Student: The target is a DUF4625 domain-containing protein: MKSINKPILFVLSFMFILSSCQENAEPNLPSPTIDNLEIGLNNDEIGVIGEDFHLNADILAGELIEQVQIQINPIDEESYDAYWAFELTWEEYKGVRNTNVHKHFDIPEDAVEGVYDFLIIVTDQNGTITEEKRSITIYKEENLPTAP

The starting binder is a nanobody: QVQLQESGGGLVQPGGSLRLSCAASGFPFGYRAMSWVRQAPGEGREWVSYISVTGRTKYYADSVKGRFTIARDNVKNTLYLLMDSLKSDDTAVYYCARARTNSLGGRSVEDFDVWGQGTQVTVSS

The two are predicted to dock like this:
């Protein structure tokens, strides 16, 4: 019986081979990694206008860190009372291979309530870039869902 | 409808300067990170420069650092590329492109969801 060893099985193998023949010539430059990302107090992904905000991340460079940045950007699906976006750049990690980034900063007083994209971006001295994206919600203190 | 329209290309001698403009309409321009991307004859598309939503963060390909400046005017919904010290290697069609996400991480054609028609820049001796 030759039906089990058939051309049908070889045809399926050819289909898998054809699928795997995509050209994927990526550069060999190592990219940074971002692990244990926490944003907001207790990693709650909430920012309160005029109050402290928490960021924690473990960063391993591909080669050496050039800079670490965060961006808080509006999204198309949200309706805001006014335009607002925010970014901070930290160059103090330049030339470090492995670090914990632990930062606190106040959500600016001019921030606008709503849902935002939160990006953490690590740029390596080898030119590679790694980013992580989360969603955060910014509230006035009086509008916090769990406000006392 | 969402549109990006480039202008300002032309013929220039080596060492010359040009200012490209990109007029945006049909979307909230100030909410979106933007890039310039170029395509030389017979080449793939090459990312040139990025500007963040706020306009405060700017990145450049190594081949153009120190010679090109990206800028934006979120009131006029316009993106700019100021090109100085032009070389023959800068000859290309220059595209204004809207990033699919507001992140720096993507520099491939797939990372942009809106493209202009392009403007030709020719640097010739």
């Amino acid at each position: 019986m030759k039906s089990i060893n058939k051309p049908i099985l070889f045809v399926l193998s050819f289909m898998f081979i054809l699928s795997s023949c995509q050209e994927n010539a990526e550069p060999n430059l190592p990219s940074p990694t971002i692990d244990n990302l926490e944003i907001g107090l207790n990693n709650d992904e909430i920012g309160v206008i005029g109050e402290d905000f928490h960021l924690n991340a473990d960063i391993l460079a591909g080669e050496l860190i050039e800079q670490v940045q965060i961006q808080i950007n509006p999204i198309d699906e949200e309706s805001y009372d006014a335009y607002w976006a925010f970014e901070l750049t930290w160059e103090e990690y330049k030339g470090v291979r492995n670090t914990n980034v632990h930062k606190h900063f106040d959500i600016p007083e001019d921030a606008v309530e709503g849902v935002y994209d939160f990006l953490i971006i690590v740029t390596d001295q080898n030119g590679t870039i790694t980013e992580e994206k989360r969603s955060i919600t910014i509230y006035k203190e009086e509008n916090l869902p769990t406000a006392p | 409808q969402v549109q990006l329209q480039e202008s300002g290309g032309g013929l220039v001698q080596p060492g010359g300067s040009l200012r490209l403009s990109c007029a945006a309409s049909g979307f909230p321009f100030g909410y979106r990170a933007m890039s310039w991307v170029r395509q030389a004859p017979g080449e793939g598309r090459e990312w040139v420069s990025y500007i963040s939503v706020t306009g405060r963060t700017k990145y450049y390909a190594d081949s153009v650092k120190g010679r090109f400046t990206i800028a934006r005017d979120n009131v006029k919904n316009t993106l700019y590329l100021l090109m100085d010290s032009l070389k023959s290697d800068d000859t290309a069609v220059y595209y204004c492109a809207r990033a699919r996400t507001n992140s720096l991480g993507g520099r491939s054609v797939e990372d942009f969801d809106v493209w202009g028609q392009g403007t030709q820049v020719t640097v010739s001796s």

Where do they meet?

Tutor: Every structure and outcome here comes from computing and scoring a predicted interface, not from measurement. Numbering runs sequentially along each chain, without an antibody scheme. The binder's CDR1 sits on a target loop bearing Asp76, Tyr80 and Tyr83. CDR2 meets strands around target Asn73 and Glu87, while CDR3 reaches target Ile129 and Glu131. Each mutant is compared with the baseline, the best design so far.

Student: What does N102Q do? Binder Asn102 in CDR3 grazes target Gln71, Asn73, Pro74 and Leu119.

Tutor: It scores far below the baseline and yields no reliable pose. Glutamine keeps the amide but adds a methylene, so space may be tight here.

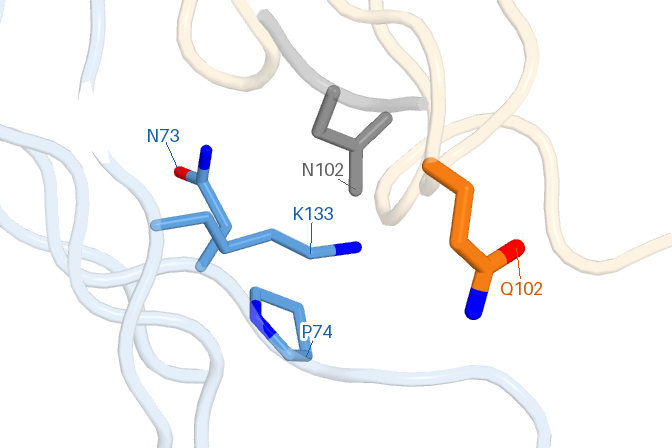
N102Q overlaid on the baseline pose near target Asn73, Pro74 and Lys133, with the old side chain gray, the new one orange and target residues blue. Throughout, dashed lines are the polar contacts of just the one model drawn; the description keeps to bonds found in a majority of the models.

Student: And T54S with V109P? Binder Thr54 rests against target Ala85 and hydrogen-bonds to Glu87, while binder Val109 has no lasting contact.

Tutor: This pair scores far below the baseline. Ser54 keeps the hydrogen bond but loses the packing, and Pro109 stays off the target. The missing methyl could matter, or proline could distort CDR3.

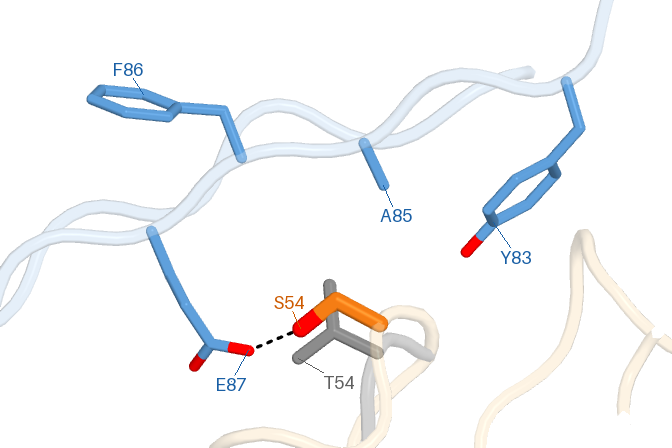
T54S beside target Tyr83, Ala85, Phe86 and Glu87.

Student: Suppose T54S comes with P28K, where the CDR1 proline has no steady partner?

Tutor: That scores below the baseline. Ser54 retains both of threonine's contacts this time, Lys28 hydrogen-bonds to the target's Asp76 backbone, and binder framework residue Asn74 gains a bond to target Tyr83. These contacts don't explain the drop.

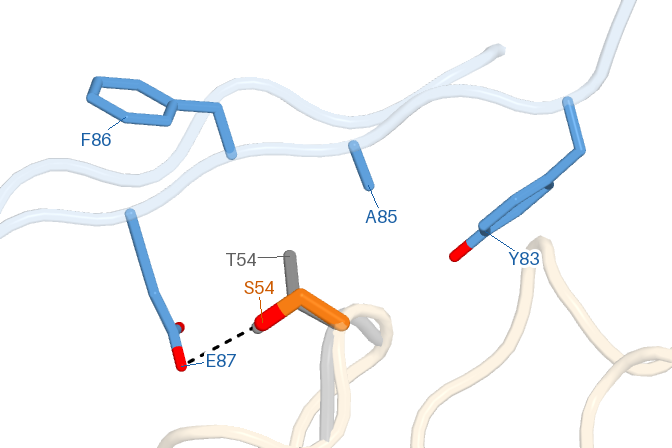
T54S near target Ala85 and Glu87, with the old binder overlaid on the new pose.

Student: What about N102S with G105H? That changes the lightly touching Asn102 and a CDR3 glycine with no stable contact.

Tutor: The mutant scores far below the baseline and cannot be placed with confidence. Both longer and shorter replacements now accompany a drop, hinting that asparagine fits position 102 closely, though the histidine may be responsible here.

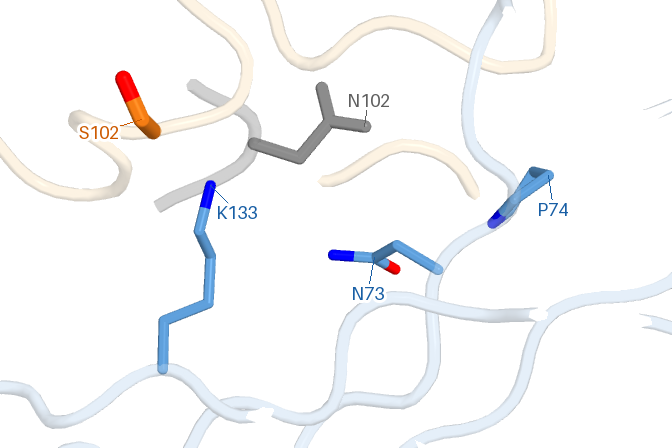
N102S overlaid on the baseline pose near target Asn73, Pro74 and Lys133.

Student: Binder Ser52 in CDR2 hydrogen-bonds to target Glu87. How does S52A fare?

Tutor: It scores below the baseline. Ala52 only brushes target Gln71 and Glu87. The likely cost is the hydroxyl, which gave the target's carboxylate a hydrogen-bond donor.

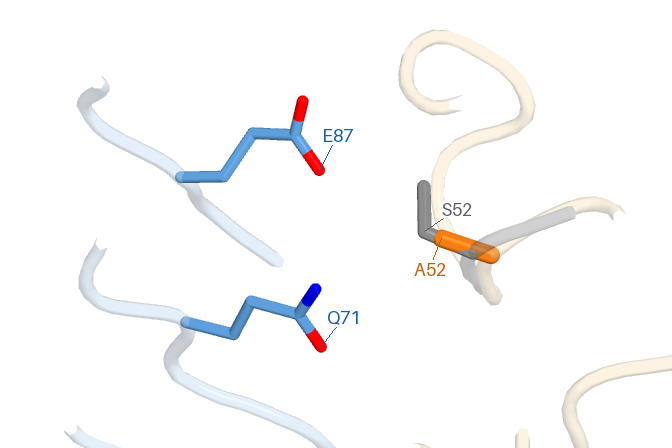
S52A beside target Gln71 and Glu87.

Student: And Y31E with Y50S? Binder Tyr31 nestles against target Pro74, Ile75, Tyr80 and Tyr83, while binder Tyr50 skims target Gln71.

Tutor: Together they score far below the baseline, with no dependable pose. A charged glutamate probably suits that largely nonpolar patch poorly, although losing the ring at 50 may contribute.

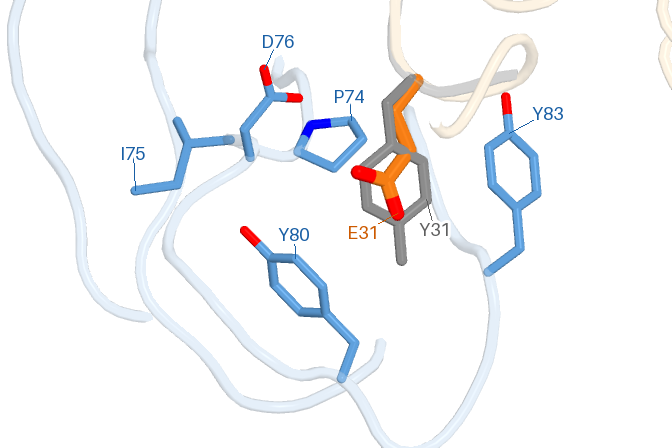
Y31E overlaid on the baseline pose among target Pro74, Ile75, Tyr80 and Tyr83.

Student: What happens with G30L and V53Y? Binder Gly30 bonds through its backbone to target Tyr83, and binder Val53 leans on target Asn73.

Tutor: The score falls far below the baseline, and the placement is uncertain. Both swaps add bulk where the binder already meets the target, so crowding is plausible.

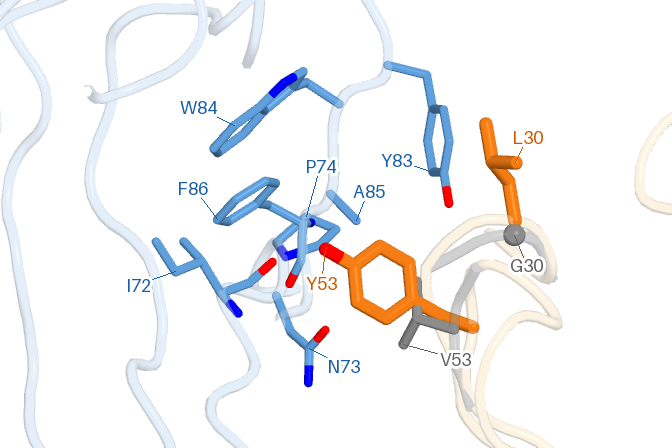
V53Y and G30L overlaid on the baseline pose near target Asn73, Pro74, Tyr83 and Ala85.

Student: How about V53W, at that same Asn73 contact, with R107I? Binder Arg107 just reaches target Gly127 and Ile129.

Tutor: This also scores far below the baseline, and no convincing complex emerges. Tryptophan may be too large for valine's place, but its effect cannot be separated from the loss of arginine's charge.

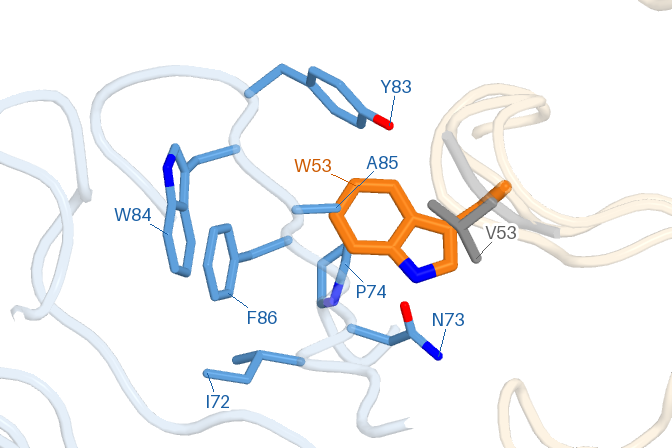
V53W overlaid on the baseline pose near target Asn73, Tyr83, Trp84 and Ala85.

Student: And G30Y with Y31L, at CDR1's backbone bond to target Tyr83 and its neighboring ring contact?

Tutor: They score far below the baseline, leaving no trustworthy contacts to read. Position 30 may need glycine's small size or backbone freedom, and leucine may be a poor substitute for a flat ring.

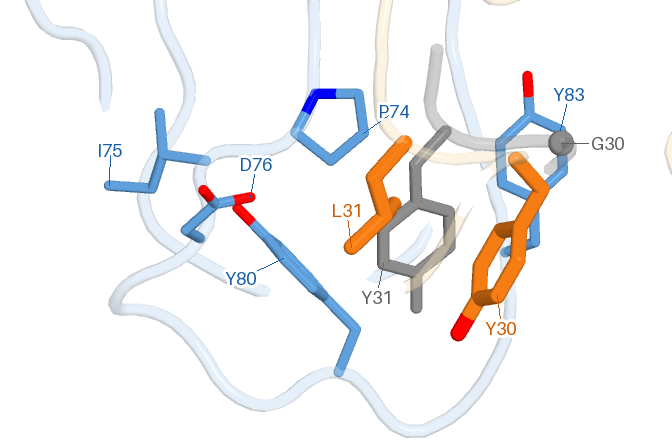
Y31L and G30Y near target Pro74, Ile75, Tyr80 and Tyr83.

Student: What does V53L alone do to the valine's contact with target Asn73?

Tutor: The mutant scores below the baseline. Leu53 keeps that contact and also presses against target Pro74, Tyr83 and Ala85. Touching more need not mean fitting better, and the longer side chain may disturb how CDR2 sits.

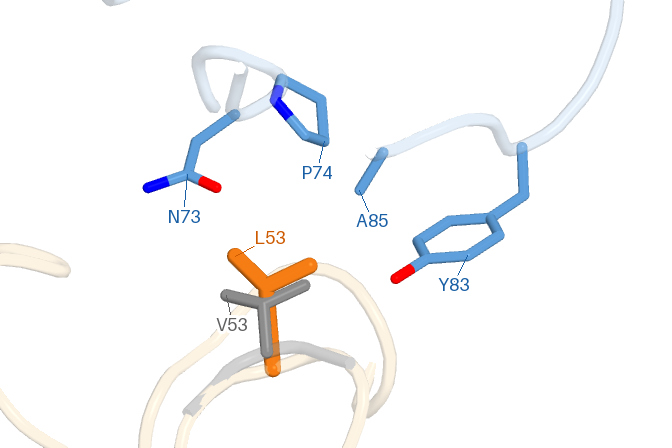
V53L near target Asn73, Pro74, Tyr83 and Ala85, with the old binder overlaid on the new pose.

Student: And V53Y by itself, replacing that same valine?

Tutor: It scores far below the baseline, without a credible pose, so this swap does harm even without G30L. With leucine costing less than tyrosine, limited room is a reasonable inference.

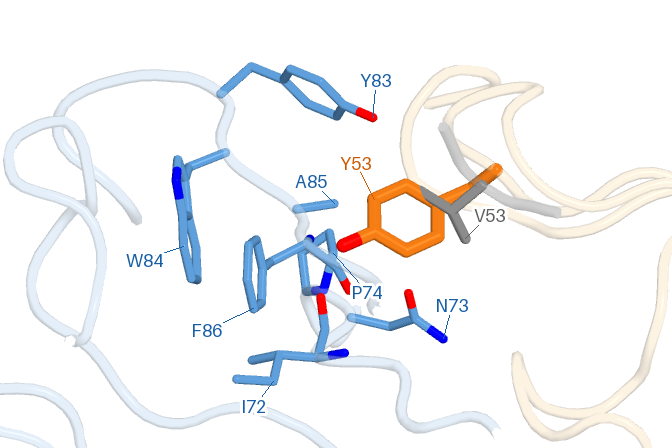
V53Y overlaid on the baseline pose near target Asn73, Pro74, Tyr83 and Ala85.

Student: What about G105L? Binder Gly105 has no consistent contact with the target.

Tutor: This scores above the starting design and becomes the baseline. Leu105 lies against target Ile129 and Glu131, probably covering nonpolar surface that glycine left exposed. Binder Tyr59 trades its hydrogen bond to target Gln67 for one to Thr123 and settles against Ile129. Binder Thr54 gains packing with target Glu87, while binder Ser103 loses its packing with Glu131.

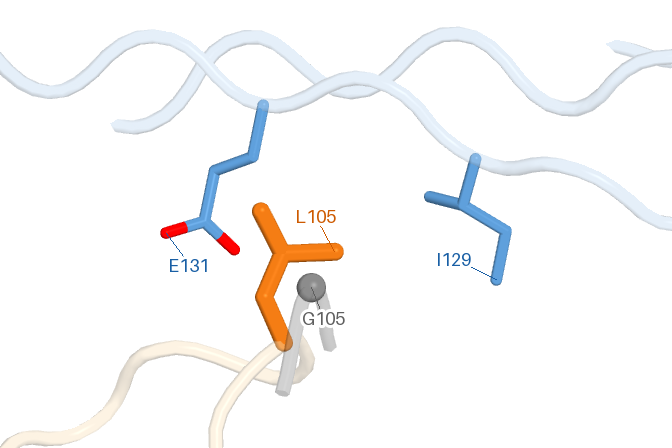
G105L beside target Ile129 and Glu131.

Student: On that baseline, what do P28K and Y31F do? Binder Pro28 has no regular partner, and Tyr31 now contacts target Pro74, Tyr80 and Tyr83.

Tutor: The pair scores above the baseline, and both swaps carry forward. Phe31 keeps those contacts and adds target Ile75 and Asp76, while Lys28 hydrogen-bonds to the Asp76 backbone. The ring seems to suffice without its hydroxyl, and lysine may suit this acidic loop. Neither earns sole credit, especially as P28K scored below its baseline when paired with T54S.

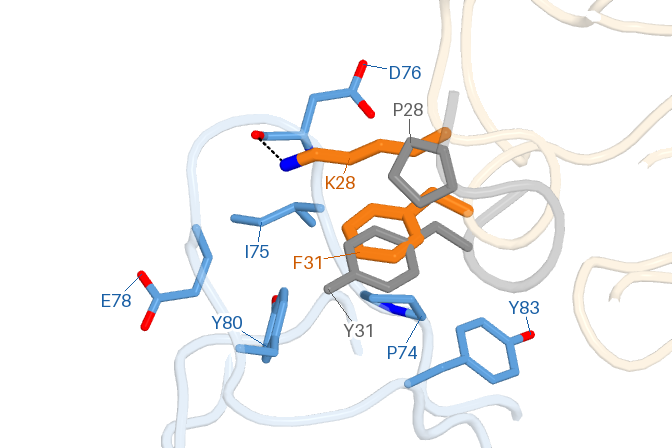
Y31F and P28K near target Pro74, Ile75, Asp76, Glu78, Tyr80 and Tyr83.

Student: And S108G, at a CDR3 serine with no lasting target contact?

Tutor: It scores about level with the baseline, which stays as it is. Gly108 finds no partner either, suggesting that this hydroxyl matters little.

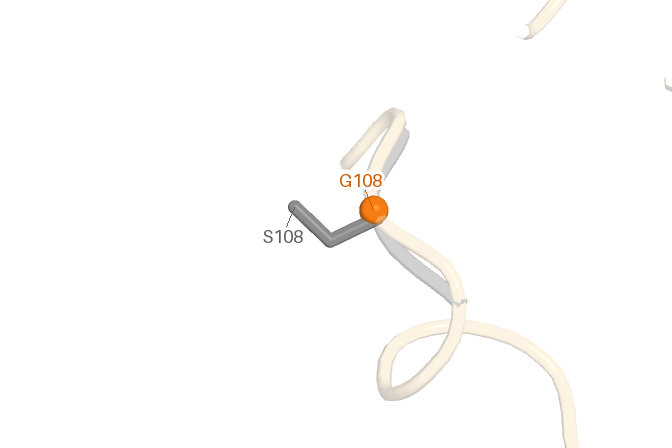
S108G with the old binder overlaid on the new pose and no target residue close enough to draw.

Student: What about R56L with T101D? Binder Arg56 grazes target Glu87, and binder Thr101 touches nothing steadily.

Tutor: Scoring above the baseline, this mutant takes its place. Leu56 packs against Glu87, Asp101 lightly touches target Lys133, and binder Leu104 gains packing with target Ile129. Leucine may cover the glutamate's methylenes, and aspartate may attract the lysine, but their contributions are not isolated.

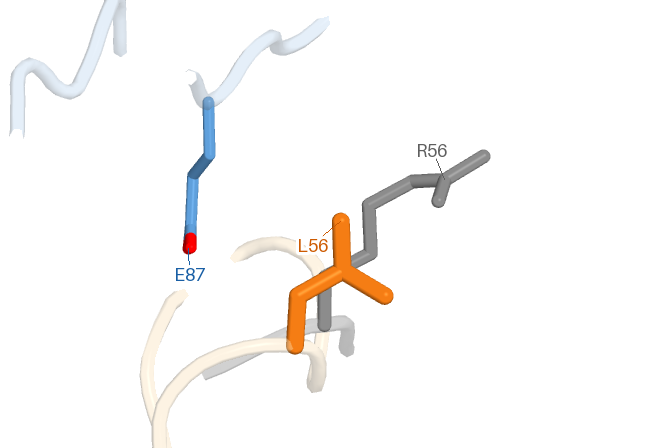
R56L beside target Glu87.

Student: What if D101Y replaces that aspartate near target Lys133?

Tutor: It scores below the baseline, so Asp101 stays. Tyr101 lies against target Asp76, hydrogen-bonding to its side chain and backbone, and binder Thr57 gains a backbone bond to target Glu87. However, binder Ser103 loses its bond to target Glu131, and binder Leu104 its packing with Ile129. The tyrosine may pull CDR3 away from that strand.

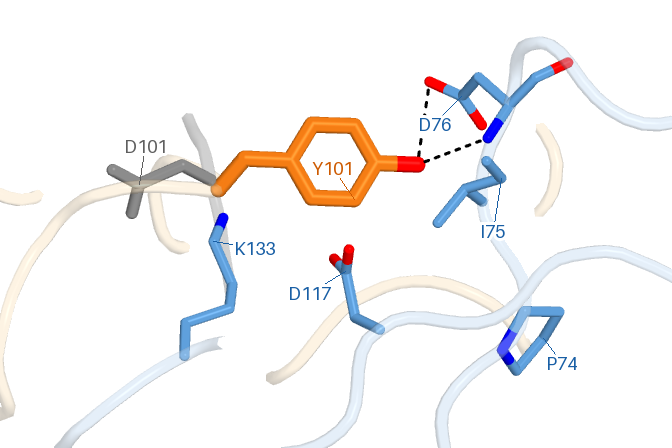
D101Y near target Pro74, Ile75, Asp76, Asp117 and Lys133.

Student: And V53D with T57H? Binder Val53 rests on target Asn73, while binder Thr57 packs against target Gln69 and hydrogen-bonds to it and Glu87.

Tutor: That scores far below the baseline, with no reliable placement. Aspartate could be costly to bury near the acidic Glu87, and histidine may not reproduce threonine's bonds.

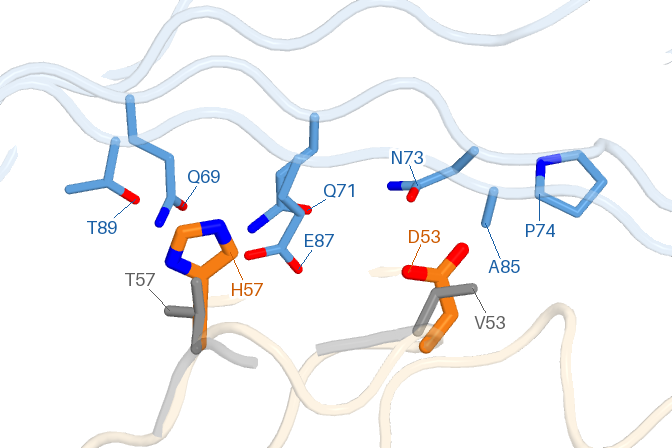
T57H and V53D overlaid on the baseline pose near target Gln69, Asn73, Ala85 and Glu87.

Student: Which design is best overall?

Tutor: The one carrying P28K, Y31F, R56L, T101D and G105L scores far above the start and has a confidently predicted interface: QVQLQESGGGLVQPGGSLRLSCAASGFKFGFRAMSWVRQAPGEGREWVSYISVTGLTKYYADSVKGRFTIARDNVKNTLYLLMDSLKSDDTAVYYCARARDNSLLGRSVEDFDVWGQGTQVTVSS

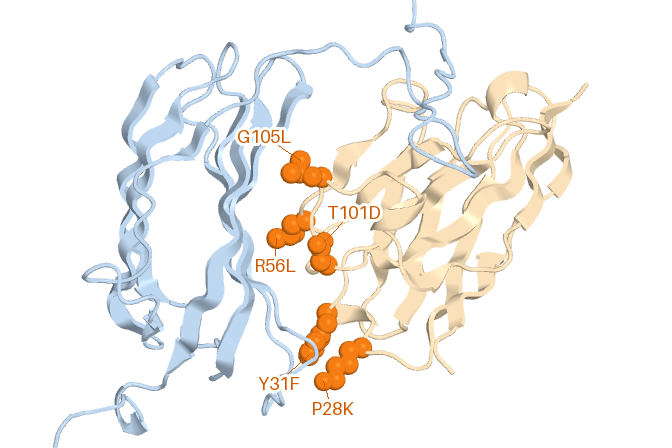
The final complex, with the target pale blue, the binder pale orange and side chains that differ from the start as orange spheres.

Student: So what does this target want from a binder?

Tutor: In CDR1, the predictions favor an aromatic ring at 31 against target Pro74, Tyr80 and Tyr83, with glycine at 30. Target Asp76 takes a salt bridge from binder Arg32 and, at its backbone, a hydrogen bond from Lys28.

In CDR2, they favor small hydroxyl side chains at 52, 54 and 57 around target Glu87, with a compact valine at 53. In CDR3, they favor keeping Asn102, with Ser103 bonded to target Glu131 and leucines at 104 and 105 joining binder Tyr59 over target Ile129. Binder Leu56 and Asp101 are favored as a pair.

They argue against bulk at 53, lengthening 102, removing the hydroxyl at 52, and gaining contacts at 101 at the expense of CDR3's hold on the strand. Less certainly, because these swaps came in pairs, they also disfavor bulk at 30, non-aromatic residues at 31 and charge at 53.